# Fitting a helical minibinder to ribonuclease VapC

This site on the bacterial ribonuclease VapC posed a mixed chemical problem: a patch of leucines and isoleucine, spread mostly across two helices, lay beside several acidic side chains. A partner had to cover the hydrocarbon while accommodating the charges.

Target sequence: MILVDTSVWIDHLRTSSLVLTQLLEEDRVLTHPFVLGELMLSGLVNREEILDLLEALPRAVHASHEEASQVVRRWSLDDRGVGWVDTHLLAATLLSEAQLWTHDKRLKAVSADAKIAFEERSS

Starting binder, 65 residues: DDDDDERRRFYASPEFRRAAREYIASKIKLIKELADDDSDDEEYEERRRQEIAKELLIILLLFLQ

Here is the predicted structure of the unmutated complex.
Amino acid sequence: MILVDTSVWIDHLRTSSLVLTQLLEEDRVLTHPFVLGELMLSGLVNREEILDLLEALPRAVHASHEEASQVVRRWSLDDRGVGWVDTHLLAATLLSEAQLWTHDKRLKAVSADAKIAFEERSS
Amino acid sequence: DDDDDERRRFYASPEFRRAAREYIASKIKLIKELADDDSDDEEYEERRRQEIAKELLIILLLFLQ
């Protein structure tokens, strides 16, 4: 299962992605309420339709505030330039035994250190 | 290739885009109806909604950007 970050949705709602399409066909895409919230605040074309469809997809495991706080401490996120949403996505990915797909360089580096980064190029 | 250019122009056409959006709107209505129907098998209905949603997202990703 792949938790798809806001940055990936925004990039591939503008420019098609065979990787994202394949993950959808294979039922490998997870959503997260905070990703949906960030998309709700975006200026996306077809935003209402996209949000309605994403709401129907599977969700990652919910991380408690305590679980997210443990992620901050374990990977020292306070000095790596990631936000609270990013912290929750890392925690949810770990709890879901999934991988995290992001285009944000800082979040990608943390996810790689935690051995949960999704590599969109298979070879 | 002229065929690839013609297909690209058709999928960019106002006629196709309107028809695709109408199809998506009608299928979103079905998703919402399945979400409101809690009578029988919630796992079956959830899987139905997921299948429809992923198909419509693929249409959006490929054709309605």

All structures and outcomes here are a model's predictions, plausible but never measured.

The binder approached with its second and third helices. Each candidate was made from, and compared with, the best binder so far, called the working design.

## 1. Lys54Asp

Computationally, the binder carrying Lys54Asp bound far less favorably than the starting design. Lys54, on helix 3, had formed a salt bridge with target Asp27 and a hydrogen bond to the backbone of target Glu25. With aspartate, no reliable complex emerged, probably because those contacts gave way to repulsion between acids.

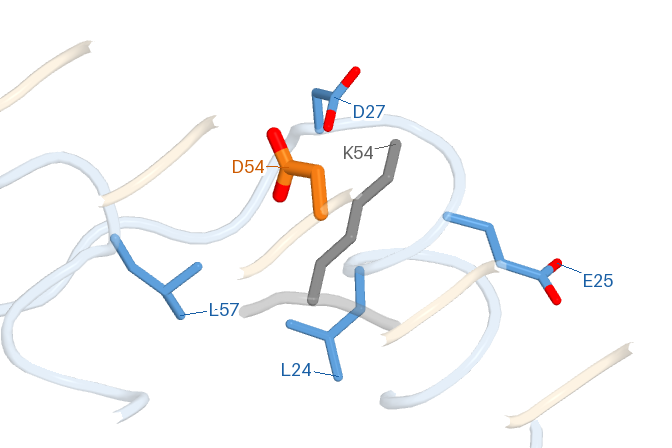
Lys54Asp overlaid on the earlier pose, with the old side chain gray, the new one orange, and target Leu24, Glu25, Asp27 and Leu57 blue. Each close-up shows one of several predicted models, with close polar atoms joined by dashes; only those that persist from model to model count as bonds in the text.

## 2. Leu60Gln

The takeaway for Leu60Gln was that predicted binding improved. This helix 3 side chain exchanged packing against target Asn46 for packing against target Ile50. Binder Arg21 now lay against Asn46, and binder Leu61 reached target His12, so the benefit may have come from a better seating of both helices. This became the working design.

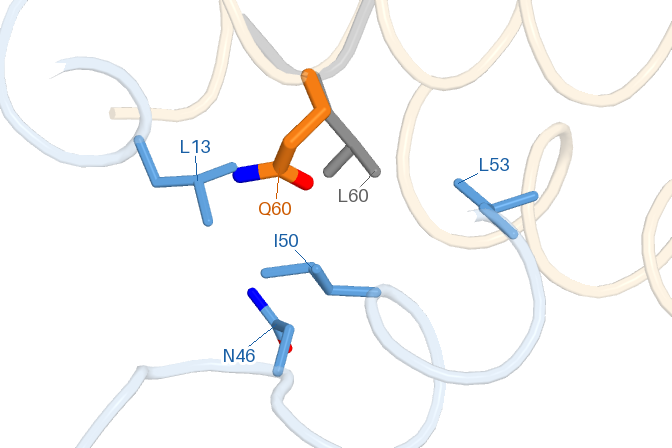
Leu60Gln with target Leu13, Asn46, Ile50 and Leu53.

## 3. Lys32Arg, Ala53Trp and Leu62His

Together, Lys32Arg, Ala53Trp and Leu62His were expected to lower affinity sharply, and the binder had no dependable placement. Lys32 had paired with target Asp52, Ala53 had rested on target Leu53, and Leu62 had grazed target Thr21. Crowding by tryptophan was a plausible cause, though no mutation was tested alone.

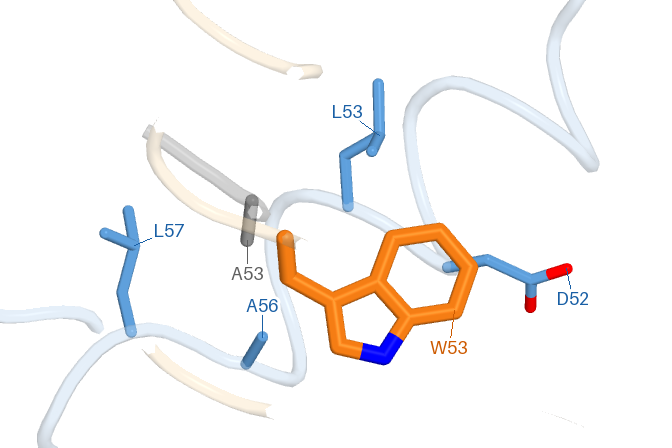
Ala53Trp with target Asp52, Leu53, Ala56 and Leu57.

## 4. Ile28Tyr, Leu61Ser and Gln65Ser

Combining Ile28Tyr, Leu61Ser and Gln65Ser seemed highly unfavorable to modelled binding. Ile28 had packed against target Glu49, Asp52 and Leu53, Leu61 against His12, Leu13 and Leu20, and the terminal Gln65 along target residues 14 to 16. The serines presumably covered less surface, and tyrosine may have been too large, but the uncertain complex could not separate these effects.

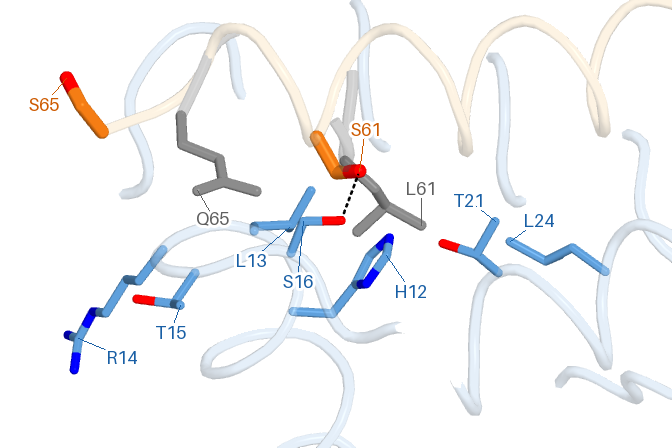
Leu61Ser and Gln65Ser with target His12, Leu13, Arg14, Thr15, Ser16, Thr21 and Leu24.

## 5. Ala25Val

With Ala25Val, the binder was computed to bind about as well as the working design. Both side chains, on helix 2, only brushed target Glu49, whose charge valine could not complement. Binder Arg21 and Lys54 lost packing against target Asn46 and Leu24, respectively, at no evident cost. Valine was not kept.

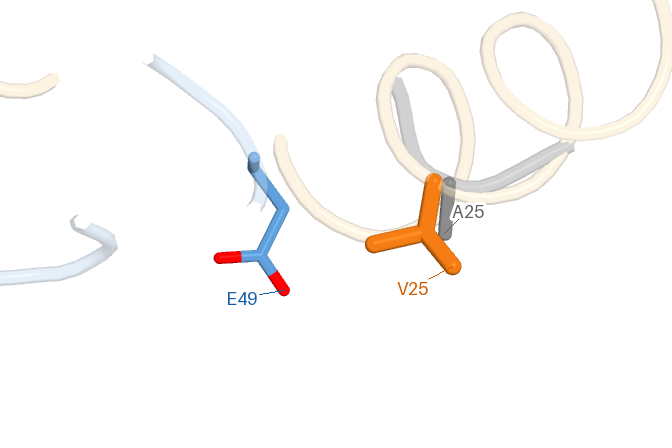
Ala25Val beside target Glu49.

## 6. Leu57Ala

For Leu57Ala, the prediction was that binding deteriorated severely. Binder Leu57 had nestled among the target's Leu24, Leu53, Leu54 and Leu57, in the middle of the nonpolar patch. A methyl group probably left that space unfilled, and the binder found no convincing position.

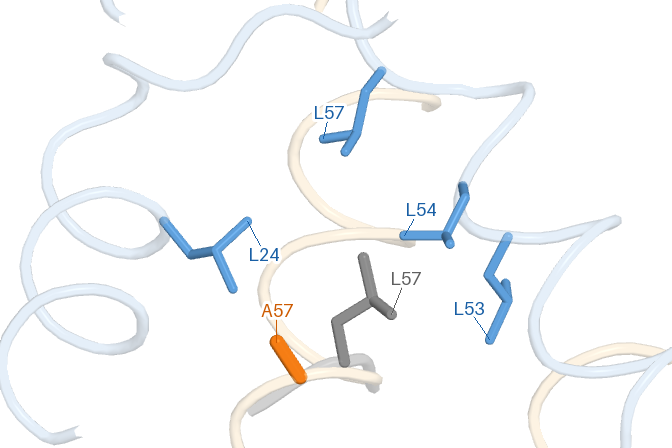
Leu57Ala among target Leu24, Leu53, Leu54 and Leu57.

## 7. Leu56Tyr

Leu56Tyr was expected to reduce affinity greatly. Leu56, on helix 3, had leaned on target Leu53, and the tyrosine variant could not be placed with confidence. A broad, rigid ring may have fitted poorly where an aliphatic chain had served.

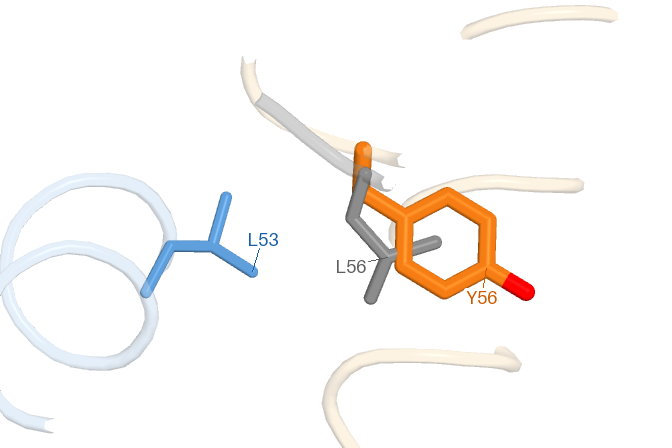
Leu56Tyr beside target Leu53.

## 8. Lys32Arg, Gln50Trp and Leu57Glu

Lys32Arg, Gln50Trp and Leu57Glu together appeared very damaging to predicted binding, leaving the complex ill defined. Lys32 had bridged to target Asp52, and Gln50 had packed on target Pro58. Putting a carboxylate among the target leucines around binder position 57 was the likeliest problem, given the alanine result, although the other mutations could have contributed.

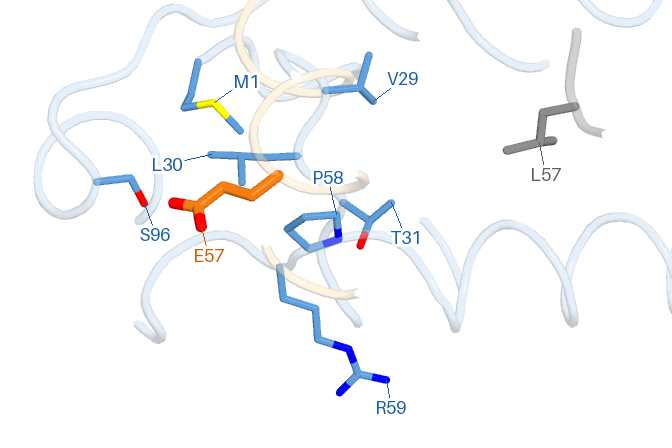
Leu57Glu overlaid on the earlier pose, with target Met1, Val29, Leu30, Thr31, Pro58, Arg59 and Ser96.

## 9. Ala25Pro

In the computation, the Ala25Pro binder bound much less favorably and had no settled pose. Alanine's faint contact with target Glu49 could hardly explain that. Proline lacks a backbone amide hydrogen and probably distorted helix 2, which carried the binder's Arg21, Ile28 and Lys32.

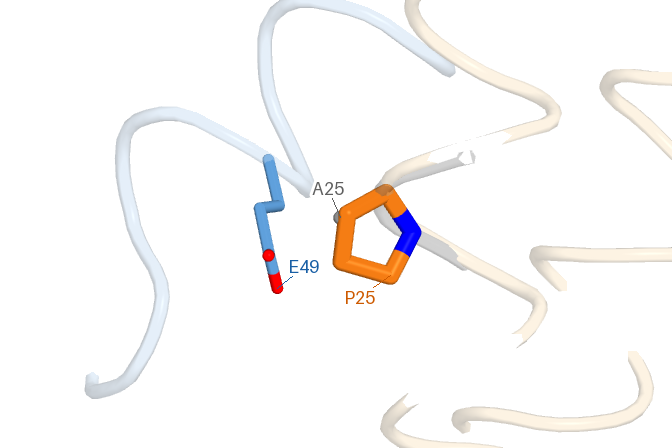
Ala25Pro beside target Glu49.

## 10. Leu56Gln

The upshot of Leu56Gln was a steep decline in predicted binding, with no trustworthy arrangement of the two proteins. Glutamine is close to leucine in size, but its amide probably made a poor partner for target Leu53. Together with tyrosine, it suggested that both shape and nonpolar character mattered here.

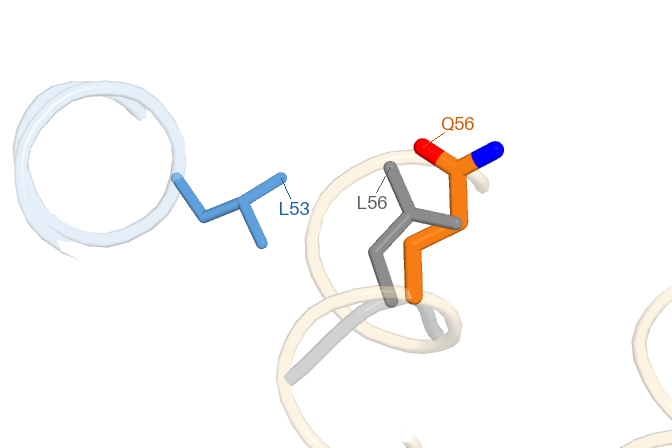
Leu56Gln beside target Leu53.

## 11. Leu61Phe

Leu61Phe was expected to weaken affinity considerably. The ring kept leucine's contacts with target His12, Leu13 and Leu20 and added Trp9 and Leu24, while binder Arg21 stopped packing on target Asn46. These contacts did not readily explain the loss; the larger side chain may have strained the fit.

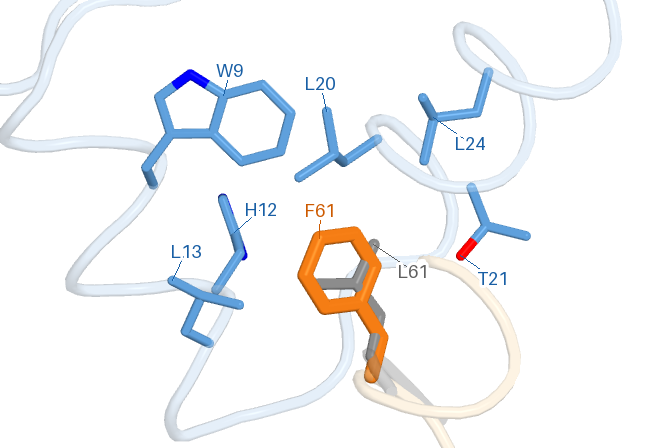
Leu61Phe with target Trp9, His12, Leu13, Leu20, Thr21 and Leu24.

## 12. Arg21Thr, Ile24Tyr and Gln60Ile

Arg21Thr, Ile24Tyr and Gln60Ile, as a set, looked strongly unfavorable to computed binding. Threonine lost arginine's hydrogen bond to target Asn46 and salt bridge to Glu49. Tyr24 packed against and hydrogen-bonded to Glu49, which isoleucine had only skimmed, and Ile60 still met target Ile50. Binder Ile28 lost target Asp52 and Leu53, and Lys32 lost its salt bridge, suggesting that helix 2 had loosened.

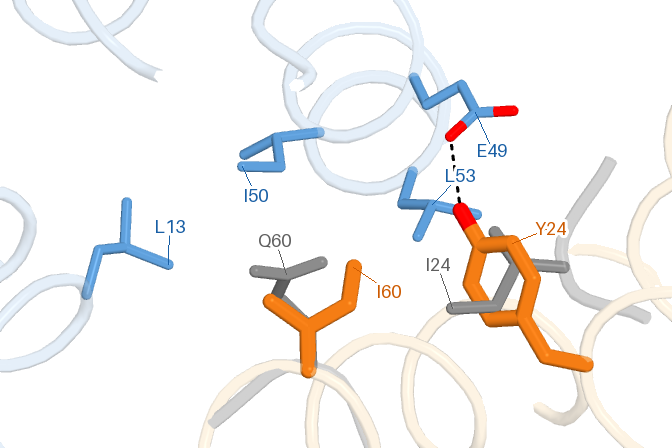
Gln60Ile and Ile24Tyr with target Leu13, Glu49, Ile50 and Leu53.

## 13. Arg21Ser, Lys32Val and Gln65Tyr

The binder carrying Arg21Ser, Lys32Val and Gln65Tyr was modelled as binding far less well, with no clear position on the target. It lacked the charges that had paired with target Glu49 and Asp52, as well as the glutamine bonded to the backbone of target Ser16. Losing both helix 2 salt bridges was a reasonable but unisolated explanation.

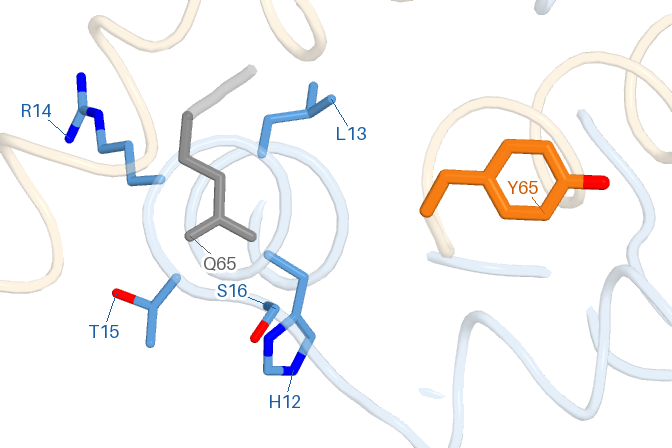
Gln65Tyr overlaid on the earlier pose, with target His12, Leu13, Arg14, Thr15 and Ser16.

## 14. Arg49Glu

For Arg49Glu, the message was that predicted binding fell steeply, and the placement became unreliable. Arg49, on helix 3, had scarcely reached target Ala56, so direct contacts offered little explanation. The charge reversal may have increased repulsion from the acidic target or disturbed the binder's own fold.

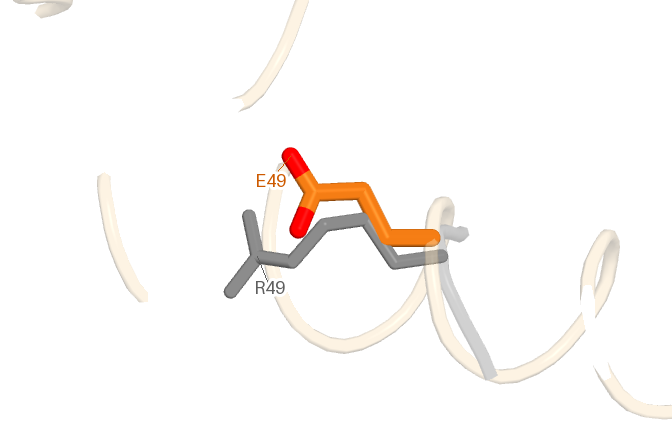
Arg49Glu, with no target residue near enough to be drawn.

## 15. Ala25Arg

Ala25Arg was expected to raise affinity. Where alanine and valine had only brushed target Glu49, arginine formed a salt bridge, probably because it combined reach with positive charge and suited a helix. Binder Leu62 also gained packing against target Thr21. The working design now carried Leu60Gln and Ala25Arg.

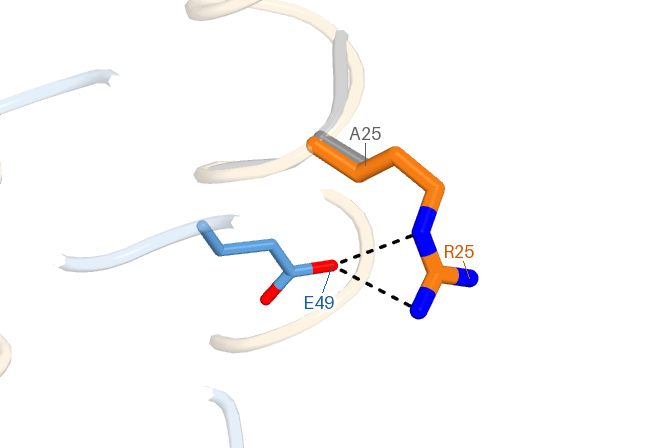
Ala25Arg beside target Glu49.

## 16. Arg17Gln, Ser39Asp and Leu56Met

Arg17Gln, Ser39Asp and Leu56Met together seemed favorable to predicted binding, and all three entered the working design. Binder positions 17, on helix 2, and 39, in a loop, made no lasting target contact before or after. Met56 kept leucine's packing on target Leu53, while binder Gln65 lost packing on target Arg14 and Ser16. Flexible, nonpolar methionine was evidently tolerated, but the contacts did not reveal which mutation helped.

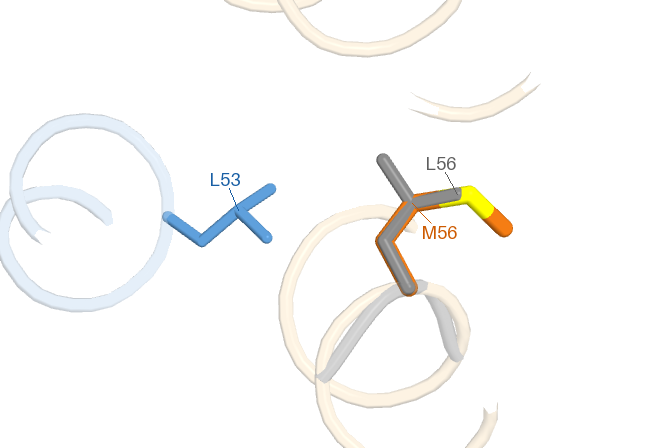
Leu56Met beside target Leu53.

## 17. Gln60Ile

Computationally, the Gln60Ile binder bound comparably to the working design, so glutamine stayed. Both residues packed on target Ile50, suggesting that this contact mattered more than polarity. Binder Arg21 traded its Glu49 salt bridge and Asn46 packing for a hydrogen bond to Asn46, and binder Ile24 gained packing on target Glu49. Though the background differed, this pointed toward the other mutations as the trouble in candidate 12.

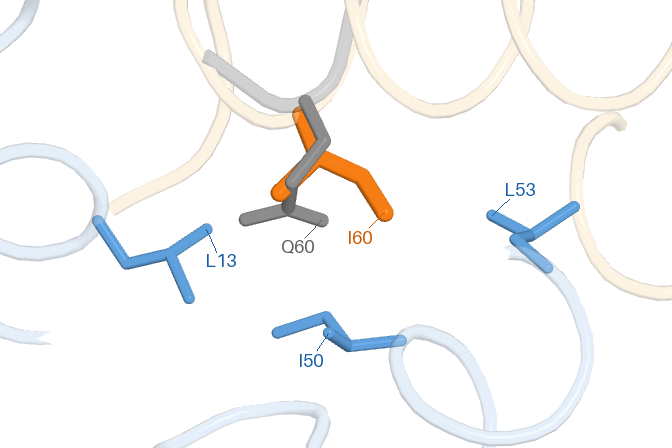
Gln60Ile with target Leu13, Ile50 and Leu53.

## What this target wants from a binder

Candidate 16 was the best overall, carrying Arg17Gln, Ala25Arg, Ser39Asp, Leu56Met and Leu60Gln. It was predicted to bind far better than the starting design, through a confidently modelled interface.

Final sequence: DDDDDERRRFYASPEFQRAAREYIRSKIKLIKELADDDDDDEEYEERRRQEIAKEMLIIQLLFLQ

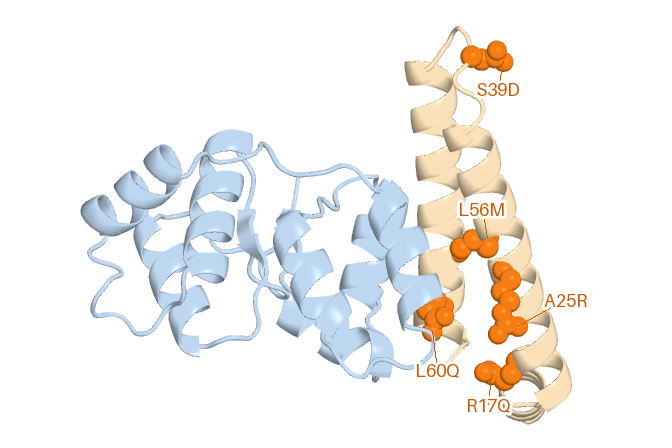
The final complex, with the target pale blue, the binder pale orange and side chains differing from the start as orange spheres.

The predictions favored an aliphatic core on helix 3: binder Leu57 among the target leucines, Leu61 against target Leu13 and Leu20, and leucine or methionine at 56 against target Leu53. Glutamine or isoleucine at 60 met target Ile50. Binder Ile28, Ala53 and Ile58 completed the packing, though none was tested alone.

Around that core, they favored long, positive side chains: binder Lys54 for target Asp27, Arg21 and Arg25 for Glu49, and Lys32 for Asp52. The evidence was direct at 25 and 54, but came only from combined mutations at 21 and 32.

They disfavored acids at binder positions 49 and 54, alanine at 57, glutamine at 56, proline at 25, and the aromatic rings tried at 56 and 61, even when a ring touched more of the target.